The target is a bacterial crossover junction endodeoxyribonuclease of the RusA family, or possibly one domain of it. The site of interest is a helical surface and the loops beside it.

Target sequence: MTMIEIVIPGKPIGKGRPRFTRSGRTYTPQDTRDHEALIAWHAKAAMNRREPLDGPVEARFLFVLPDRRRRDIDNLIKLAADALNGIAYHDDTQIHRIEATKHVTSEPHTEIIITPM

Starting design, a 93-residue minibinder: MSEEEELLFSKLEAFIEALANARNEEEARELAEEFLSSVKNLFKKNREFFREFADVLKEVVIIALKMGGDKEEIIEELRKPAEKFRKEFEKRQ

Folding the sequences together gives this model.
């Protein structure tokens, strides 16, 4: 079976707005980088020696949130999909279909399923 | 345990599983270097402690690759230094 299932503990975090250095260059906030790395490590574990998928994929996301504070689902998707580059697929341009759901409960986590199309 | 500590130990557990799947020493070393880079900011105030654990992790990776055996045995051997690292980290909090 070529389907990849990744489960990431901890509250989902979305892509934030870029910040600027004194030189005017952009940078990513530390909490965003930390969460991307968390997803990446769990994705590496789930790959179990498999190479990144070639060709088009479907990506399904379940974001289980700890509270009802505002978290835009598109920001959650962007962070999670970026984190899988070079791991589950070579580049997120390979994603041809996305399904995503937000849910609120006391045990926050993220579930990601990547399926070849 | 704090949110940062939960993040660290979740990464460590995923790292151990990924490391057990490494096919050769080069892959194992790359994973270890990537892991250490991903957590180095948590040890800003104690860089010597960080170096000590980095050296232990590198040594255990080399030993585990030389052991041979099934994946589950390798994971158990890698978990030993991870638990020592966890206990040392908790003592210094």
């Amino acid at each position: 079976m070529t389907m990849i299932e990744i489960v990431i503990p901890g509250k989902p975090i979305g892509k934030g707005r870029p910040r600027f250095t004194r030189s005017g260059r952009t940078y990513t906030p530390q909490d965003t980088r930390d969460h991307e790395a968390l997803i990446a490590w769990h994705a590496k574990a789930a790959m179990n020696r498999r190479e990144p998928l070639d060709g088009p994929v479907e990506a399904r996301f379940l974001f289980v949130l700890p509270d009802r504070r505002r978290r835009d689902i598109d920001n959650l998707i962007k962070l999670a999909a970026d984190a899988l580059n070079g791991i589950a697929y070579h580049d997120d341009t390979q994603i041809h279909r996305i399904e995503a759901t937000k849910h609120v409960t006391s045990e926050p986590h993220t579930e990601i399923i990547i399926t070849p199309m | 345990m704090s949110e940062e500590e939960e993040l660290l130990f979740s990464k460590l557990e995923a790292f151990i599983e990924a490391l057990a799947n490494a096919r050769n020493e080069e892959e194992a070393r790359e994973l270890a270097e990537e892991f250490l880079s991903s957590v180095k900011n948590l040890f800003k105030k104690n860089r010597e402690f960080f170096r000590e654990f980095a050296d232990v992790l590198k040594e255990v990776v080399i030993i585990a690759l030389k052991m041979g055996g099934d994946k589950e045995e390798i994971i158990e051997e890698l978990r030993k230094p991870a638990e020592k690292f966890r206990k040392e980290f908790e003592k210094r909090q």

The site comprises the target's helical residues Q30, D34, A37, L38, W41, H42, K44 and A45, strand residue P9, and loop residues K11, N48 and R49. Every structure and binding effect described here is computed rather than measured. The starting design cannot be placed on the target with confidence.

## Variant 1: N21A

In terms of predicted binding, N21A makes the binder inferior to the starting design. It removes an amide from binder helix 1, but neither version docks reliably, so no contacts explain the decline. N21 stays.

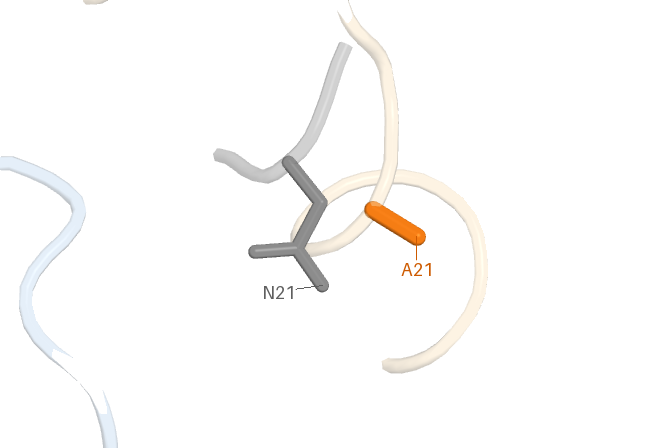
N21A, with the old binder laid onto the new pose, the old side chain gray and the new one orange; target residues, blue in close-ups, are too distant to be drawn. These views use one predicted model apiece and draw its polar contacts as dashes; some don't hold up in repeat predictions, and the text doesn't count them.

## Variant 2: K11Y and A22D

Carrying K11Y and A22D, the binder is predicted to bind much like the starting design. An aromatic ring in helix 1 and an acid in the following loop leave its placement uncertain, and neither is kept.

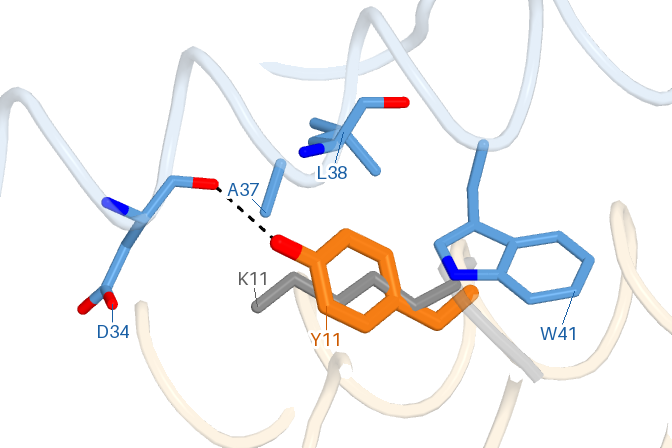
K11Y with target D34, A37, L38 and W41.

## Variant 3: A18V

With A18V, the binder is greatly improved in predicted binding relative to the starting design. It now has a defined pose, with V18 in helix 1 resting against target W41, K44 and A45. Valine's two extra methyl groups plausibly fill a nonpolar space between the indole ring, the lysine's hydrocarbon stem and the alanine. This becomes the best design so far.

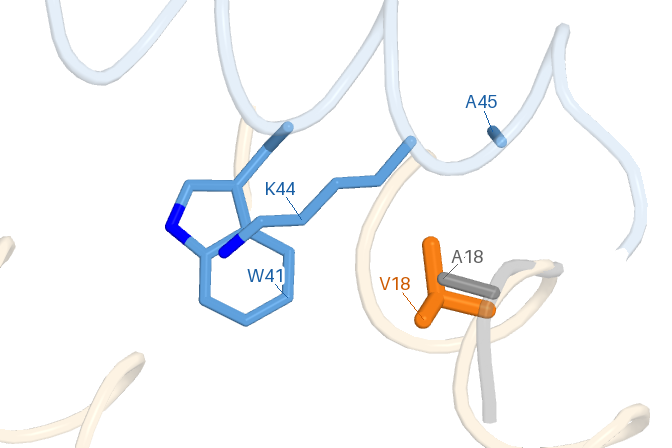
A18V with target W41, K44 and A45.

## Variant 4: E25K

Computed binding after E25K is on par with that of the best design so far. Neither side chain at this helix 2 position makes lasting contact with the target, which probably explains why reversing the charge matters little. E25 stays.

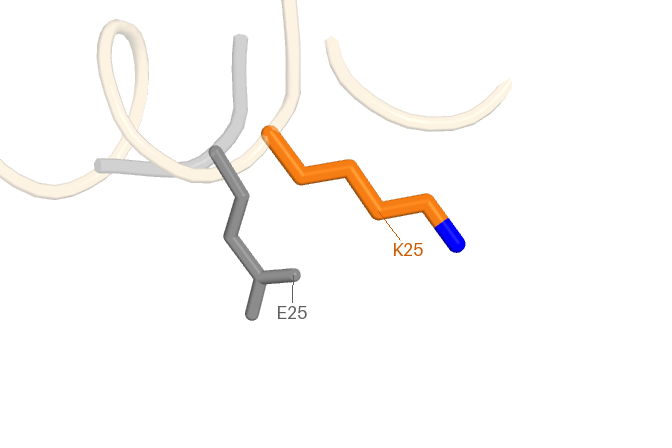
E25K, with no target residue near enough to draw.

## Variant 5: K11R and V18M

The K11R and V18M variant is predicted to engage the target far less strongly than the best design so far. Beforehand, in binder helix 1, K11 lies against target A37 and L38, and V18 against target W41, K44 and A45. Afterwards, no reliable pose remains. Methionine may be too long for valine's space, though the arginine could also be responsible. Both are dropped.

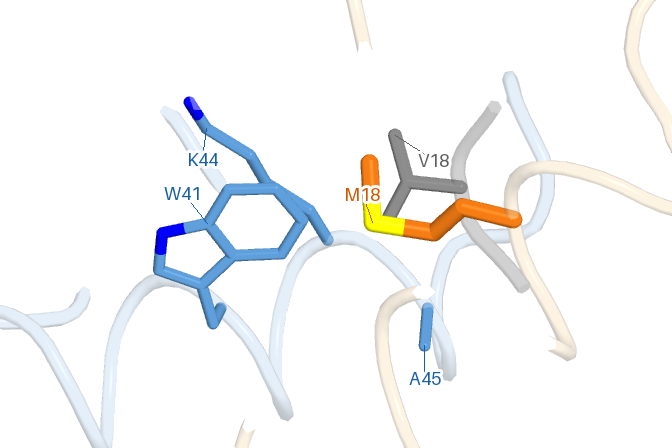
V18M with target W41, K44 and A45.

## Variant 6: L7F and L31I

For binding the target, L7F and L31I are expected to make the binder far inferior to the best design so far. In binder helix 1, L7 touches target D34 and L38, whereas F7 retains only L38. In helix 2, both leucine and isoleucine at position 31 meet target W41. Both substitutions preserve nonpolar character, so shape seems to matter at one or both positions. Neither is kept.

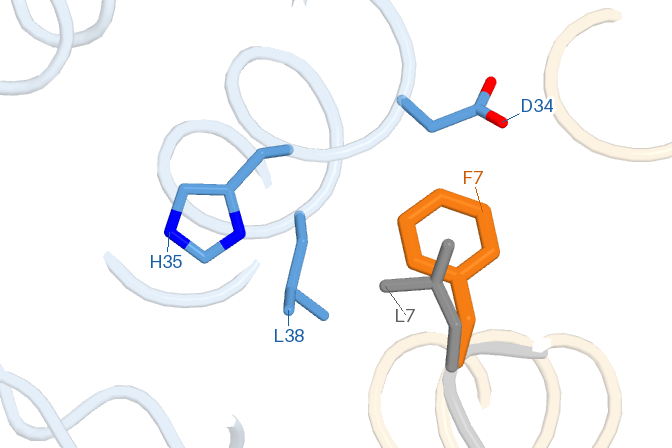
L7F with target D34, H35 and L38.

## Variant 7: R23Q and N41S

Carrying R23Q and N41S, the design is predicted to be a stronger binder than the best design so far. Binder loop residue R23 holds a positive charge close to target R49. Its replacement, Q23, packs against that arginine, and binder E27 gains a salt bridge to it. In helix 2, S41 keeps the asparagine's hydrogen bond to target Q30 but loses its packing there. Relief of charge repulsion is a plausible cause, although neither substitution is tested alone. Both are carried forward.

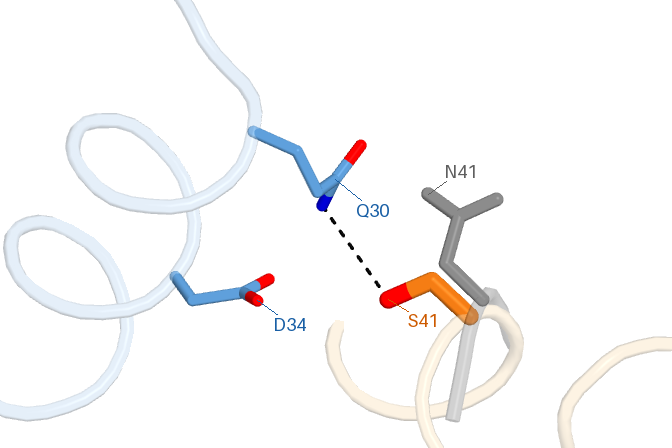
N41S with target Q30 and D34.

## Variant 8: A14F and V18I

With A14F and V18I, the binder is severely impaired in modelled binding relative to the best design so far. In binder helix 1, A14 sits against target W41 and H42, and V18 against target W41, K44 and A45. The variant docks differently: F14 meets target R60, F61, L62, E111, I112 and I113, while I18 meets target M3 and E5. The added bulk probably no longer fits the original site. Both are discarded.

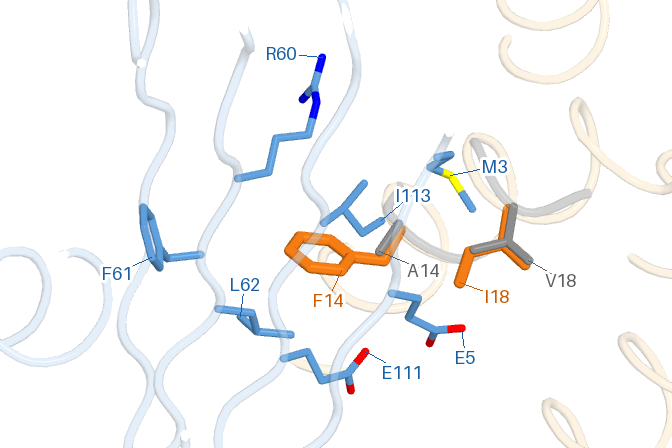
A14F and V18I, with the old binder laid onto the new pose, and target M3, E5, R60, F61, L62, E111 and I113.

## Variant 9: E27D and L31E

Predicted binding after E27D and L31E, both in helix 2, is far worse than that of the best design so far. Binder D27 preserves the salt bridge to target R49, while position 31 trades packing against target W41 for salt bridges to target K44 and R49. That arginine also loses its backbone hydrogen bond with binder N21 and its packing with binder Q23. The new charge pairs apparently cannot repay these losses, and the variant is dropped.

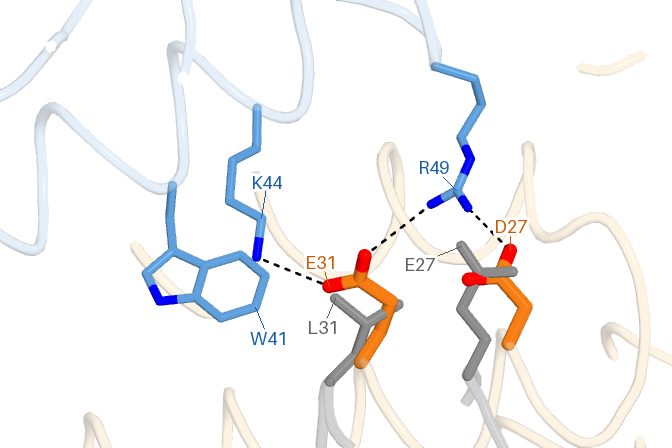
L31E and E27D with target W41, K44 and R49.

## Variant 10: S10E and K11Y

The S10E and K11Y variant is computed to engage the target much less strongly than the best design so far. In binder helix 1, S10 hydrogen-bonds to target H42 through both backbone and side chain, whereas E10 lies against target P9 instead. Binder Y11 keeps the contacts with target A37 and L38, adding target W41 and a hydrogen bond to the backbone of target D34, which binder L7 no longer touches. The losses may outweigh the tyrosine's gains, but the two substitutions cannot be separated. Neither is kept.

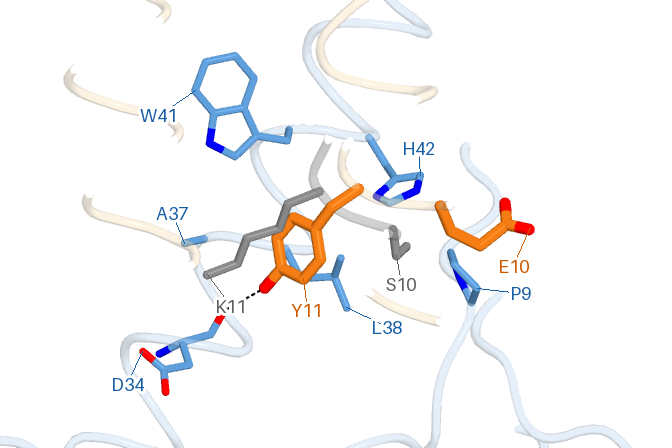
K11Y and S10E with target P9, D34, A37, L38, W41 and H42.

## Variant 11: Q23E

In terms of predicted binding, Q23E leaves the binder on par with the best design so far. The loop residue still packs against target R49 and adds a salt bridge to it. Binder E27 already pairs with that arginine, so a second acid may offer little. Q23 stays.

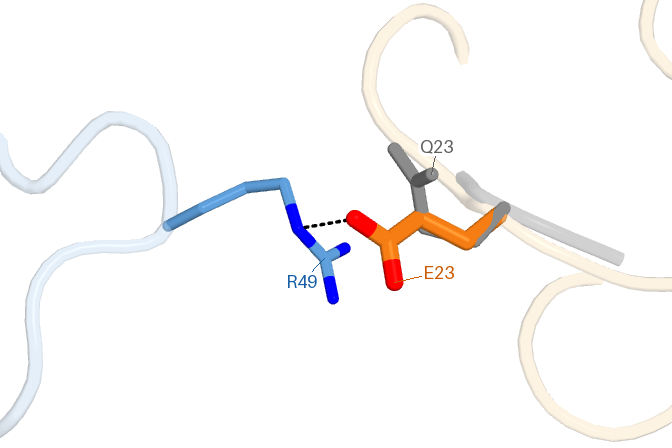
Q23E with target R49.

## Variant 12: E27R and F35P

Carrying E27R and F35P, the design is expected to be a far weaker binder than the best design so far. In binder helix 2, E27 pairs with target R49 and F35 rests on target W41, but the variant has no dependable placement. Arginine probably repels target R49, and proline both removes an aromatic ring and tends to break helices. Either could account for the result, and both are dropped.

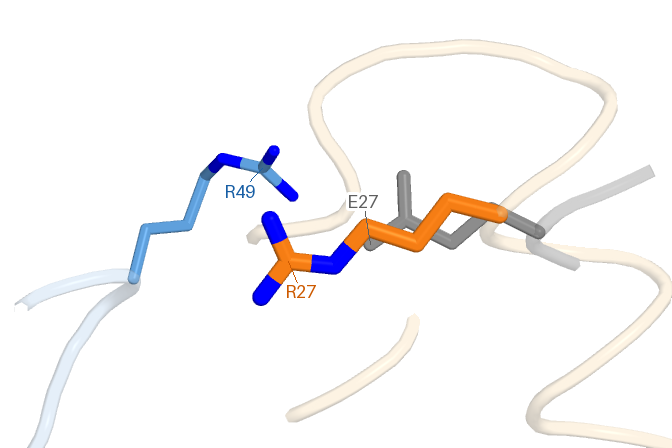
E27R and target R49, with the variant laid onto the earlier design's pose.

## Variant 13: E27Q and L31Y

With E27Q and L31Y, the binder is heavily impaired in computed binding relative to the best design so far. Binder Q27, being neutral, loses the salt bridge to target R49, and Y31 only grazes target W41, where leucine packs. Binder S10 also loses its backbone hydrogen bond to target H42, and binder Q23 its contact with target R49. The missing charge, a poorly fitting ring or both may loosen the interface. Neither substitution is kept.

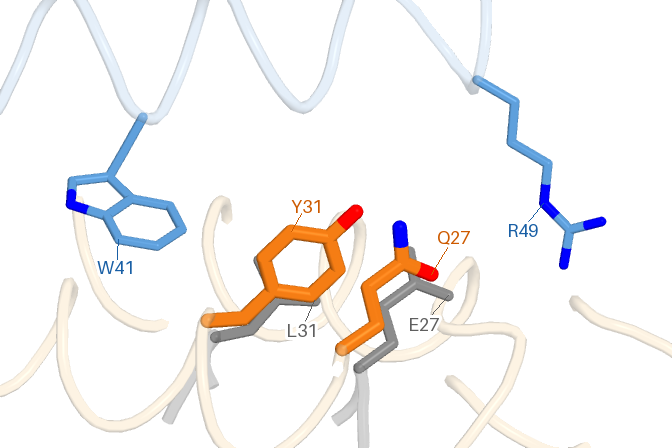
L31Y and E27Q with target W41 and R49.

## Variant 14: K11M and S38D

Modelled binding after K11M and S38D is better than that of the best design so far. In binder helix 1, M11 covers target A37 and L38 as lysine does, but brings no charge to that nonpolar patch. In helix 2, D38 keeps serine's hydrogen bond to target W41 and adds packing against target A37. Its carboxylate may also be a better acceptor for the indole NH. Either substitution could supply the gain, and both are carried forward.

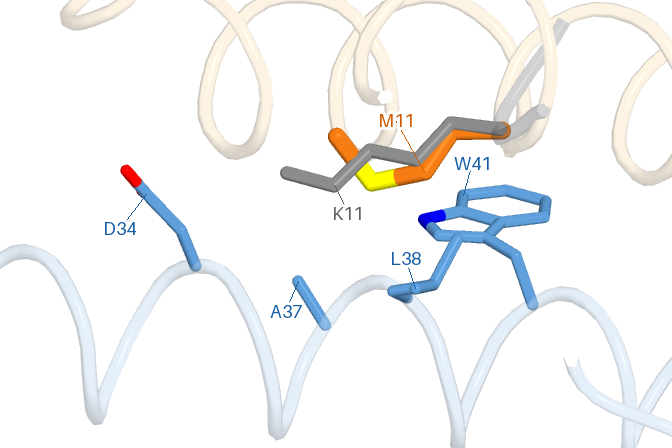
K11M with target D34, A37, L38 and W41.

## Variant 15: E3H and F35L

The E3H and F35L variant is predicted to engage the target about as strongly as the best design so far. In binder helix 1, E3 only brushes target K11, and H3 makes no consistent contact. In helix 2, L35 takes over phenylalanine's contact with target W41, which binder M11 now also reaches. Leucine seems an adequate nonpolar stand-in, but neither substitution is adopted.

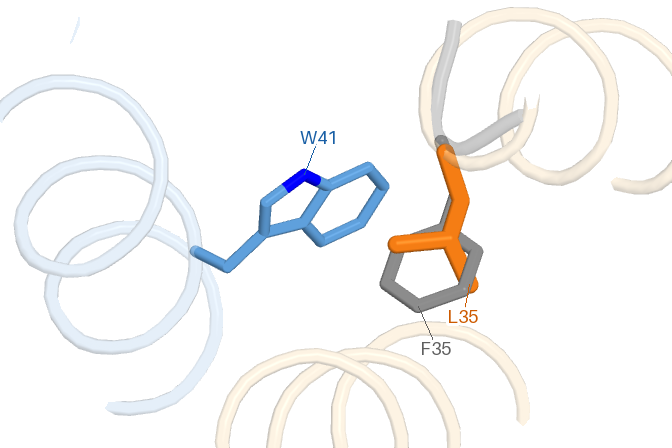
F35L with target W41.

## Variant 16: E3M and E17K

For binding the target, E3M and E17K are expected to leave the binder level with the best design so far. In binder helix 1, position 3 still scarcely reaches target K11, and K17 lies against target A45 as glutamate does. That contact probably uses the hydrocarbon stem common to both side chains. Neither substitution is kept.

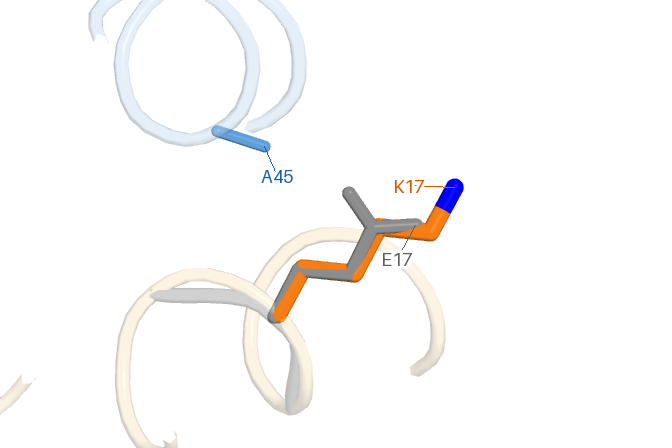
E17K with target A45.

## Variant 17: S10G

Carrying S10G, the binder is predicted to bind much like the best design so far. In binder helix 1, G10 loses serine's side-chain hydrogen bond to target H42 but retains the backbone one, and binder M11 gains contact with target W41. The hydroxyl appears dispensable, though S10 stays.

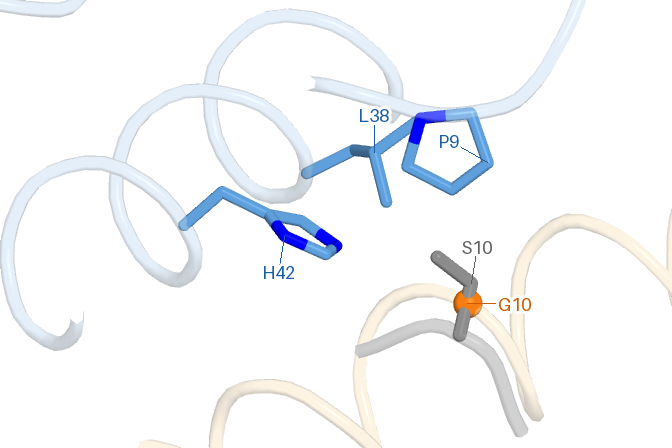
S10G with target P9, L38 and H42.

## The final design

The best design overall is variant 14, which carries K11M, A18V, R23Q, S38D and N41S. It has a confidently modelled interface and is predicted to bind far better than the starting design.

Final sequence: MSEEEELLFSMLEAFIEVLANAQNEEEARELAEEFLSDVKSLFKKNREFFREFADVLKEVVIIALKMGGDKEEIIEELRKPAEKFRKEFEKRQ

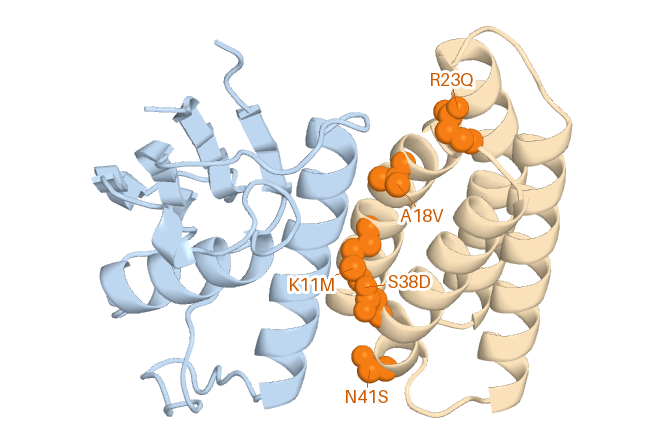
The whole final complex, with the target pale blue, the binder pale orange and the side chains that differ from the start as orange spheres.

## What this target wants from a binder

The predictions favor a closely fitted, mostly nonpolar surface around target W41, built from binder A14, F15, V18, L31 and F35. Valine at binder position 18 is the only substitution shown to help on its own, while position 35 appears to accept leucine. Binder L7 and M11 extend this surface over target L38.

At the rim, they favor complementary polar groups. Target R49 is best matched by an acid at binder position 27 and glutamine or glutamate at 23. Binder N21 hydrogen-bonds to target N48 and R49, binder E34 pairs with target K44, and binder D38 hydrogen-bonds to target W41. Binder S41 bonds to target Q30 and D34, and a small residue at binder position 10 suits the backbone bond to target H42. Binder positions 3, 17 and 25 tolerate the substitutions tried.

The predictions argue against alanine at binder position 21. Judging only from paired substitutions, they also disfavor extra bulk at binder positions 7, 10, 14 and 18, replacing L31, removing the acid at 27, placing a positive charge beside target R49, and putting proline in helix 2.